Mutations in an antibody Fv against an acyl carrier protein

The target was an acyl carrier protein from Actinomycetes: MTALVLQRLTELMVQCGDRDPAVDVALDDSIGDLSFEELGFDSLSLFNMCLQIENTYPVRLALDDVLAAETPNGLIDLVNENLSRSA

The starting Fv, with its heavy chain (HC) and light chain (LC) each numbered sequentially, was: VH: EVQLVESGGGLVQPGGSLRLSCAASGFDFDDYYMHWVRQAPGKGLEWVASIRSGNGFTYYADSVKGRFTISADTSKNTAYLQMNSLRAEDTAVYYCAREKGYGFMGYALAYWGQGTLVTVSS VL: DIQMTQSPSSLSASVGDRVTITCRASQSISSALAWYQQKPGKAPKLLIYSSSNLQSGVPSRFSGSRSGTDFTLTISSLQPEDFATYYCQQEYSFIYTFGEGTKVEIK

The predicted pose of the binder on its target:
Amino acid sequence: MTALVLQRLTELMVQCGDRDPAVDVALDDSIGDLSFEELGFDSLSLFNMCLQIENTYPVRLALDDVLAAETPNGLIDLVNENLSRSA
Amino acid sequence: EVQLVESGGGLVQPGGSLRLSCAASGFDFDDYYMHWVRQAPGKGLEWVASIRSGNGFTYYADSVKGRFTISADTSKNTAYLQMNSLRAEDTAVYYCAREKGYGFMGYALAYWGQGTLVTVSS
Amino acid sequence: DIQMTQSPSSLSASVGDRVTITCRASQSISSALAWYQQKPGKAPKLLIYSSSNLQSGVPSRFSGSRSGTDFTLTISSLQPEDFATYYCQQEYSFIYTFGEGTKVEIK
């Protein structure tokens, strides 16, 4: 399975549709270390992104780990660590 | 109300085949992973296989890979376990189960059927 | 595969006793562990999910906890209906694995 990369996650974030419209940060390849909150995403948006990831990639995400991810790069690391362990 | 009903168990000779069914109701079938878990007489629980019909992902225990195939028919709300090349150690009660939620919202097996007995014996 | 080492394999206890059952995972599984109760001739029943969350309809005398890769099921005051076999199960991997079970018997 192809690893999750920031460009692909950014595409999912754009498709999410639940982003705070007051946040004026472009969703591009420079945002990997900004928090999801800083990017205008709340816990529900993050959970919806993770459901889409689980629909696309053969991964199982633990709730505590998802909540601890905080940033796009954190979530990418979580997902790719899971992919490297998948049989 | 979530309901799961297994069927198709019986007596079969080693090397034979059998197909189990799990008829499901009370939920949107393609949203959830459906699981087969077996229990040999007097023994513990052993997970066998899972499928989510909505994304087509399937997973198998090493003990059954290449011999068992899990499948689903969403139009009938039914999961299947095709068991080929059966061995004596496959003798067990086979349970169908559904996860509590879908995705990371709940992975524990909250709903179980009554089980169906498969006996592999000469 | 993630191995779950469950102990003890059996125990005898009296009504009212505090009972503790443990599982150890062979690797980190975060909090992704469930506990099940099974009575003879019946399907397993979910008690605890995500290491410490009580399933709906399960009495509050049941609780779960985690310390690293060690997980504990506690029954604070054993009741007659609690004599059963208990299984832990990791829910971290798609390849589910169960502990070997703990039979709780009347002393």

All structures here were modelled rather than measured, so every effect on binding should be read as a prediction.

The first candidate, LC S30T in CDR-L1, left predicted binding about the same. Serine had only grazed target A62, D64 and D65. Threonine added a methyl group, but the complex could not be placed reliably enough to read its contacts, and serine stayed.

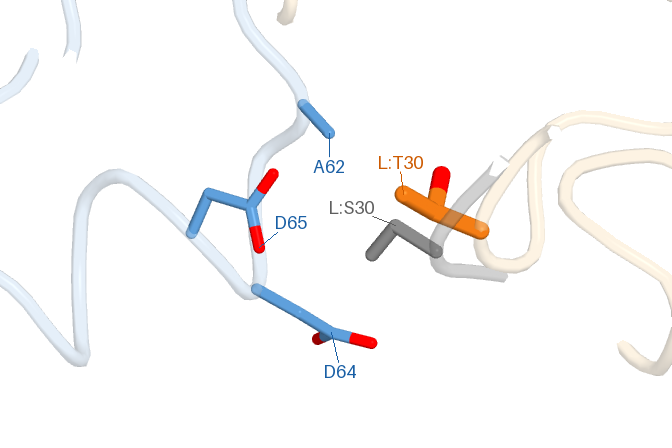
LC S30T near target A62, D64 and D65, with the old side chain gray, the new one orange and target residues blue. The close-ups each come from a single predicted structure, whose polar contacts are dashed; the text follows the consensus of the predictions, so the two can differ.

With LC F94K in CDR-L3, the modelled interaction was again essentially unchanged. Phenylalanine had rested on the target loop of P58, V59 and R60. Lysine kept that packing and added hydrogen bonds to target S86 and the backbone of P58, while LC Y92 exchanged packing on target R85 for a hydrogen bond to D65. The extra bonds brought no net benefit, and the mutation was dropped.

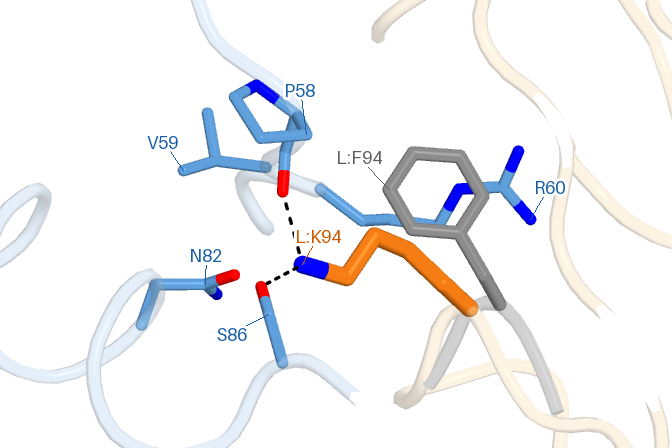
LC F94K with target P58, V59, R60, N82 and S86.

HC Y59I in CDR-H2 was neither favored nor disfavored by the calculation. Tyrosine had brushed target P58, and the shorter isoleucine made no lasting contact. Elsewhere, LC Y92 gained a hydrogen bond to target D65 and HC Y102 left target L51. The ring seemed to contribute little, but the starting design remained in place.

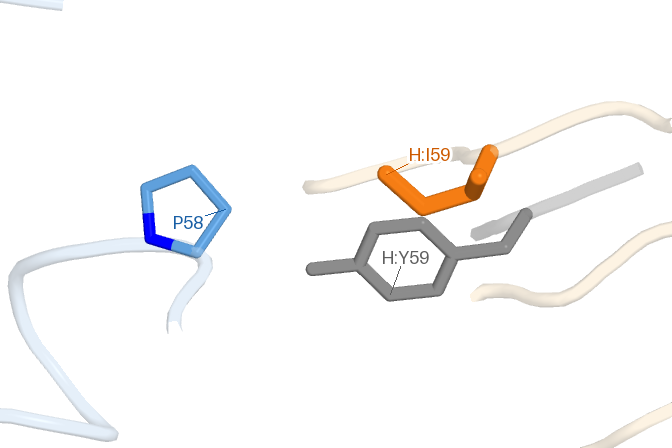
HC Y59I beside target P58.

The next candidate combined HC R52K in CDR-H2 with LC S93T in CDR-L3, and was a better predicted binder. Lysine, like arginine a positively charged donor, preserved the hydrogen bond to N55 on a target helix. Threonine touched target R60 as lightly as serine had. These contacts did not explain the gain, and neither mutation could be credited alone. Both were carried forward in the best design so far.

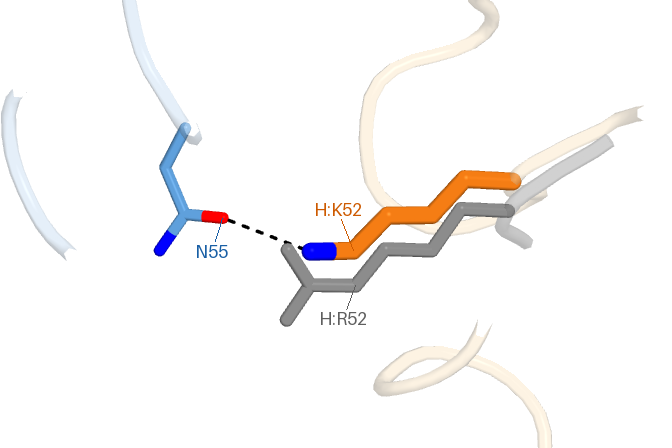
HC R52K beside target N55.

LC S31N in CDR-L1 made no appreciable difference in silico. The serine hydroxyl had hydrogen-bonded to the carboxylate of target D64, whereas asparagine simply packed against that residue. One contact apparently substituted for the other, and serine was retained.

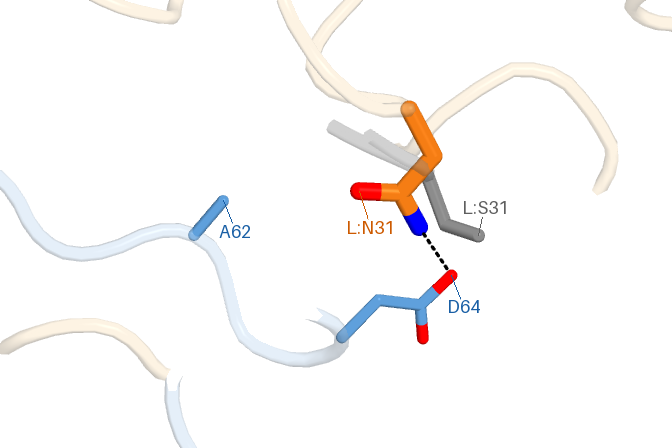
LC S31N with target A62 and D64.

LC S30T, now made on the best design so far, left expected affinity level. This time threonine could be seen packing on target D64, where serine had only skimmed A62, D64 and D65. That added contact seemed to be worth little, and the mutation was not kept.

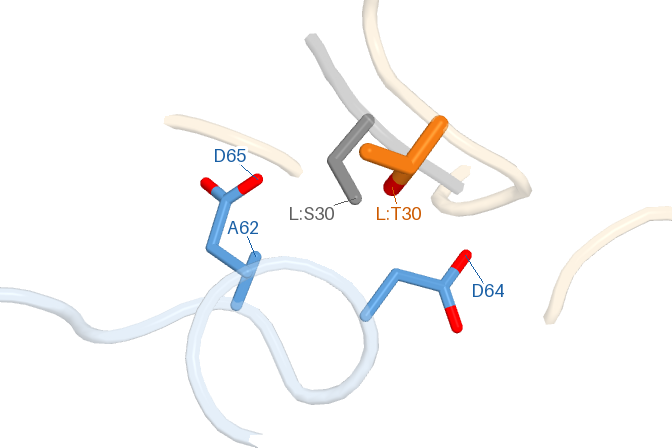
LC S30T with target A62, D64 and D65.

Pairing HC F104G in CDR-H3 with LC Y92L in CDR-L3 made the modelled interaction far weaker. Phenylalanine had nestled against target F47, C50, L61, L63 and V66, a hydrophobic patch that glycine had no side chain to cover. Tyrosine had packed on target A62 and hydrogen-bonded to D65 and R85, bonds a leucine side chain cannot make. The candidate had no reliable binding arrangement and was discarded. Losing the phenylalanine was a plausible cause, but the damage could not be divided between the two mutations.

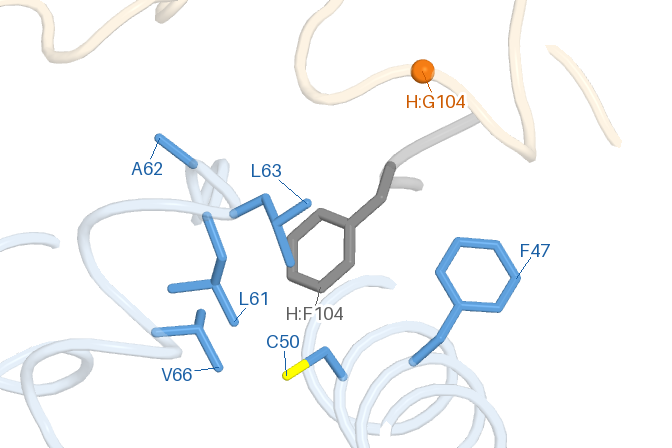
HC F104G with target F47, C50, L61, A62, L63 and V66, the variant laid onto the earlier design's pose.

The calculation was indifferent to HC G103A in CDR-H3. Glycine had made glancing contact with target F47, L51 and E54. Alanine packed on F47, and its backbone hydrogen-bonded to E54. There appeared to be room for a methyl group against this helix but no reward for it, so glycine stayed.

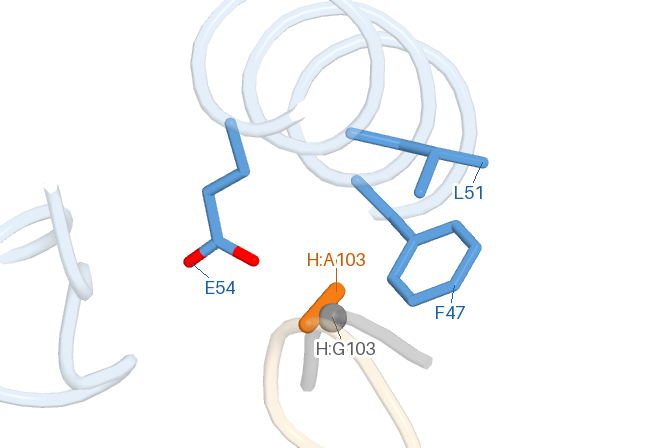
HC G103A with target F47, L51 and E54.

HC Y102I, in the same loop, outperformed the best design so far in silico. Both side chains packed on target L51, so the gain did not come from a new partner. A compact, wholly nonpolar branch may have suited that helical leucine better than a large ring bearing a hydroxyl. Isoleucine was carried forward.

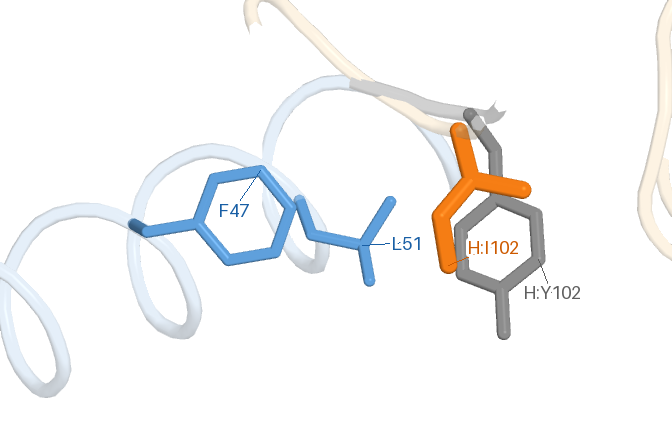
HC Y102I with target F47 and L51.

LC S30M was expected to reduce affinity. Methionine lost even the faint contacts of serine with target A62, D64 and D65. Although HC N55 gained packing on target N55 and LC Y92 a hydrogen bond to target R85, HC I102 came off target L51, and both HC F104 and LC Y92 came off target A62. A long nonpolar chain beside two aspartates may have unsettled the nearby packing. Serine was kept.

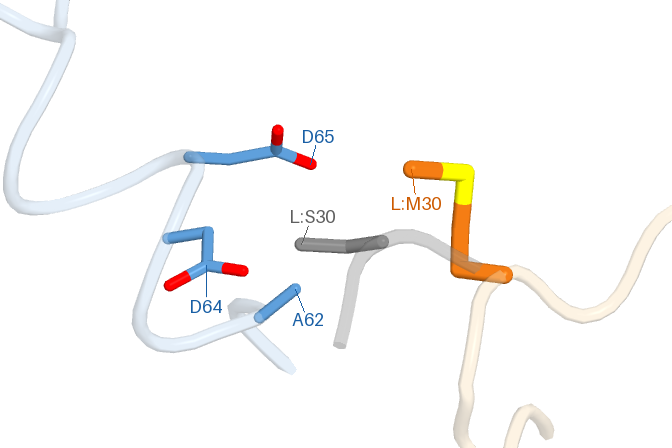
LC S30M near target A62, D64 and D65.

LC S30N also gave a poorer predicted binder. Asparagine turned the light touch of serine into a hydrogen bond with target D65. However, LC Y92 lost its own bond to D65 and its packing on target A62, bonding to R85 instead. The two binder residues may have competed for one aspartate, a reminder to judge a new bond together with what it displaces. The mutation was rejected.

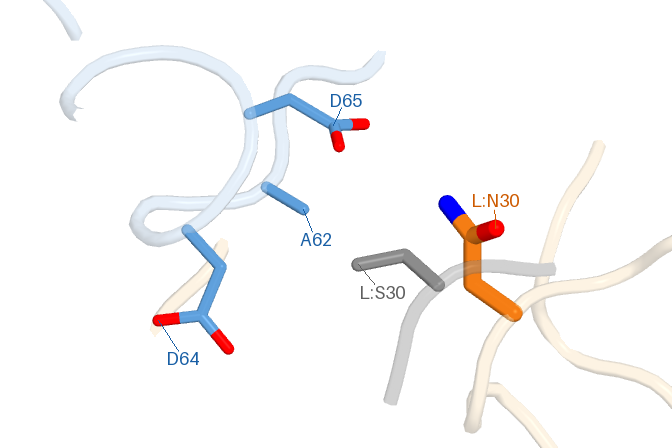
LC S30N with target A62, D64 and D65.

Together, HC K52S and LC S30R left the modelled interaction about as strong as before. The short serine lost the hydrogen bond that lysine had made to target N55, while arginine replaced the faint contacts at position 30 with a salt bridge to target D65. LC Y92 again lost its hold on target A62 and D65. HC F104 left A62 but gained packing on target L51 and a backbone hydrogen bond to E54, and HC N55 packed on target N55. Gains and losses may have cancelled, though neither mutation was tested alone, and neither was kept.

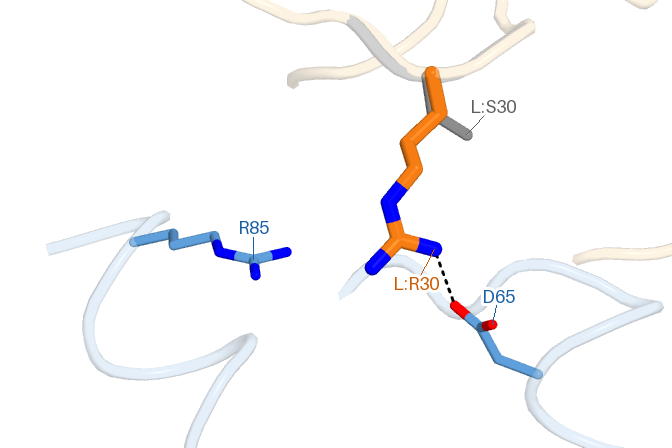
LC S30R with target D65 and R85, the old binder laid onto the new pose.

The calculation disfavored LC Y92I. Tyrosine had packed on target A62 and D65 and hydrogen-bonded to D65, whereas isoleucine packed on A62 and R85 with no hydroxyl to offer. Across the interface, HC F104 shifted from target A62 toward L51 and E54, and HC I102 lost its contact with L51. This charged part of the target seemed to prefer a residue that could both pack and hydrogen-bond. Tyrosine stayed, and the result suggested that Y92L could have contributed to the earlier double mutation's loss.

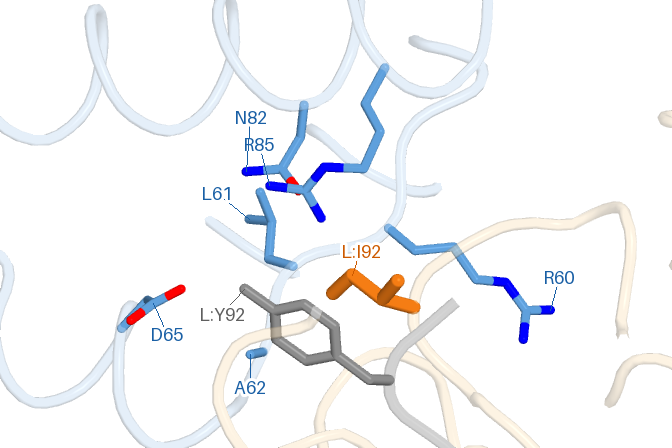
LC Y92I with target R60, L61, A62, D65, N82 and R85.

HC Y59V was neither a better nor a poorer predicted binder. Like isoleucine before it, valine gave up the slight contact of tyrosine with target P58, and HC I102 slipped off target L51. Position 59 again looked tolerant of a smaller side chain, but the mutation was not adopted.

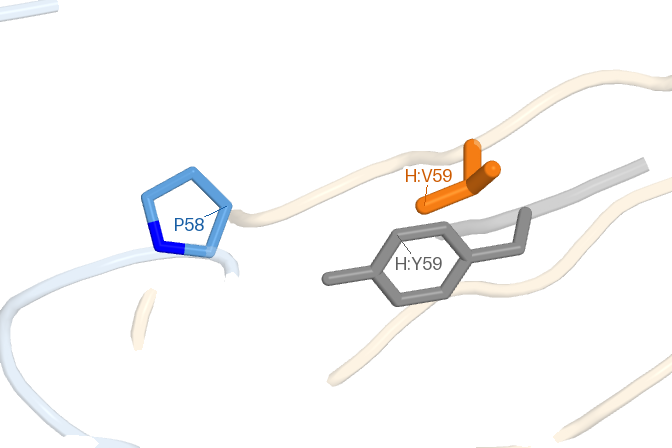
HC Y59V beside target P58.

LC F94E was not expected to change affinity much. Glutamate kept the packing of phenylalanine on target V59 and R60 and added hydrogen bonds to the backbone of both, while HC N55 gained packing on target N55. It formed no salt bridge with the neighboring arginine. As with lysine, the cost of stripping water from a charged group may have offset the new bonds, and phenylalanine remained.

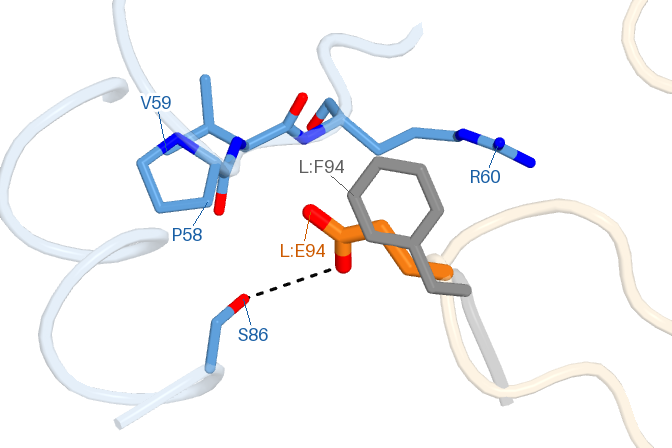
LC F94E with target P58, V59, R60 and S86.

With LC F94H, the modelled interaction got stronger. Histidine packed on target V59 and R60 as phenylalanine had, and added a hydrogen bond to the backbone of V59. HC N55 again packed on target N55. Glutamate had made similar contacts without benefit, so these alone did not explain the gain. Histidine may have suited the loop because it offered a hydrogen bond while keeping a flat, largely uncharged ring. The mutation was kept.

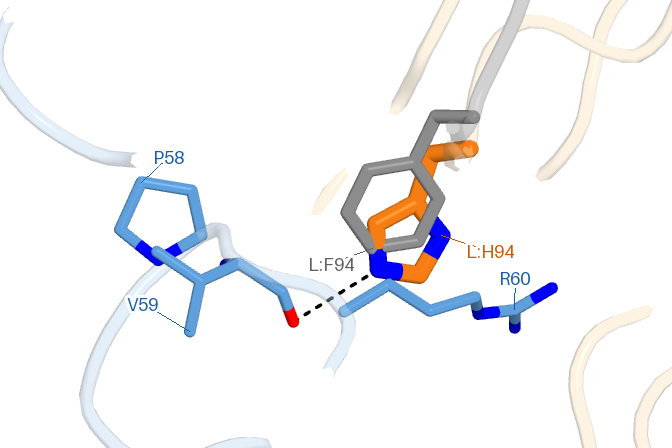
LC F94H with target P58, V59 and R60.

That candidate, carrying HC R52K, HC Y102I, LC S93T and LC F94H, was the best overall. It was a far better predicted binder than the start, although its modelled interface was only moderately certain.

The final sequences were: VH: EVQLVESGGGLVQPGGSLRLSCAASGFDFDDYYMHWVRQAPGKGLEWVASIKSGNGFTYYADSVKGRFTISADTSKNTAYLQMNSLRAEDTAVYYCAREKGIGFMGYALAYWGQGTLVTVSS VL: DIQMTQSPSSLSASVGDRVTITCRASQSISSALAWYQQKPGKAPKLLIYSSSNLQSGVPSRFSGSRSGTDFTLTISSLQPEDFATYYCQQEYTHIYTFGEGTKVEIK

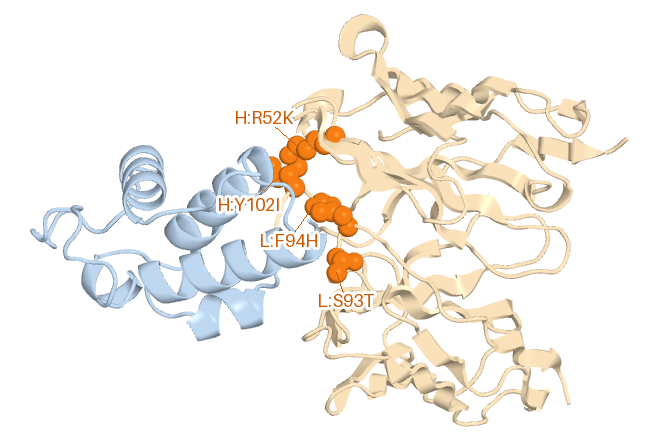
The whole final complex, with the target pale blue, the binder pale orange and the side chains that differ from the start as orange spheres.

Taken together, the predictions favored nonpolar side chains against the target's hydrophobic surface: isoleucine at HC 102 on L51, and the retained phenylalanine at HC 104 on F47, C50, L61, A62, L63 and V66. Along the target loop, HC F57 covered T56, Y57 and P58, while HC E99, HC Y107 and LC Y96 surrounded R60, with Y107 also bonding to target E54 and the backbone of L61. These four binder residues were never varied, so their importance was inferred from contacts alone.

At the polar edges, the calculation favored rings able to hydrogen-bond: histidine at LC 94 against target V59 and R60, and tyrosine at LC 92 against target A62 and D65. HC K52, favored together with LC T93, donated a hydrogen bond to target N55, and LC S31 bonded to target D64. The predictions argued against methionine or asparagine at LC 30, where small serine or threonine sufficed, against isoleucine at LC 92, and most strongly against removing the rings at HC 104 and LC 92 together. Charge at LC 94 and smaller side chains at HC 59 brought no predicted benefit.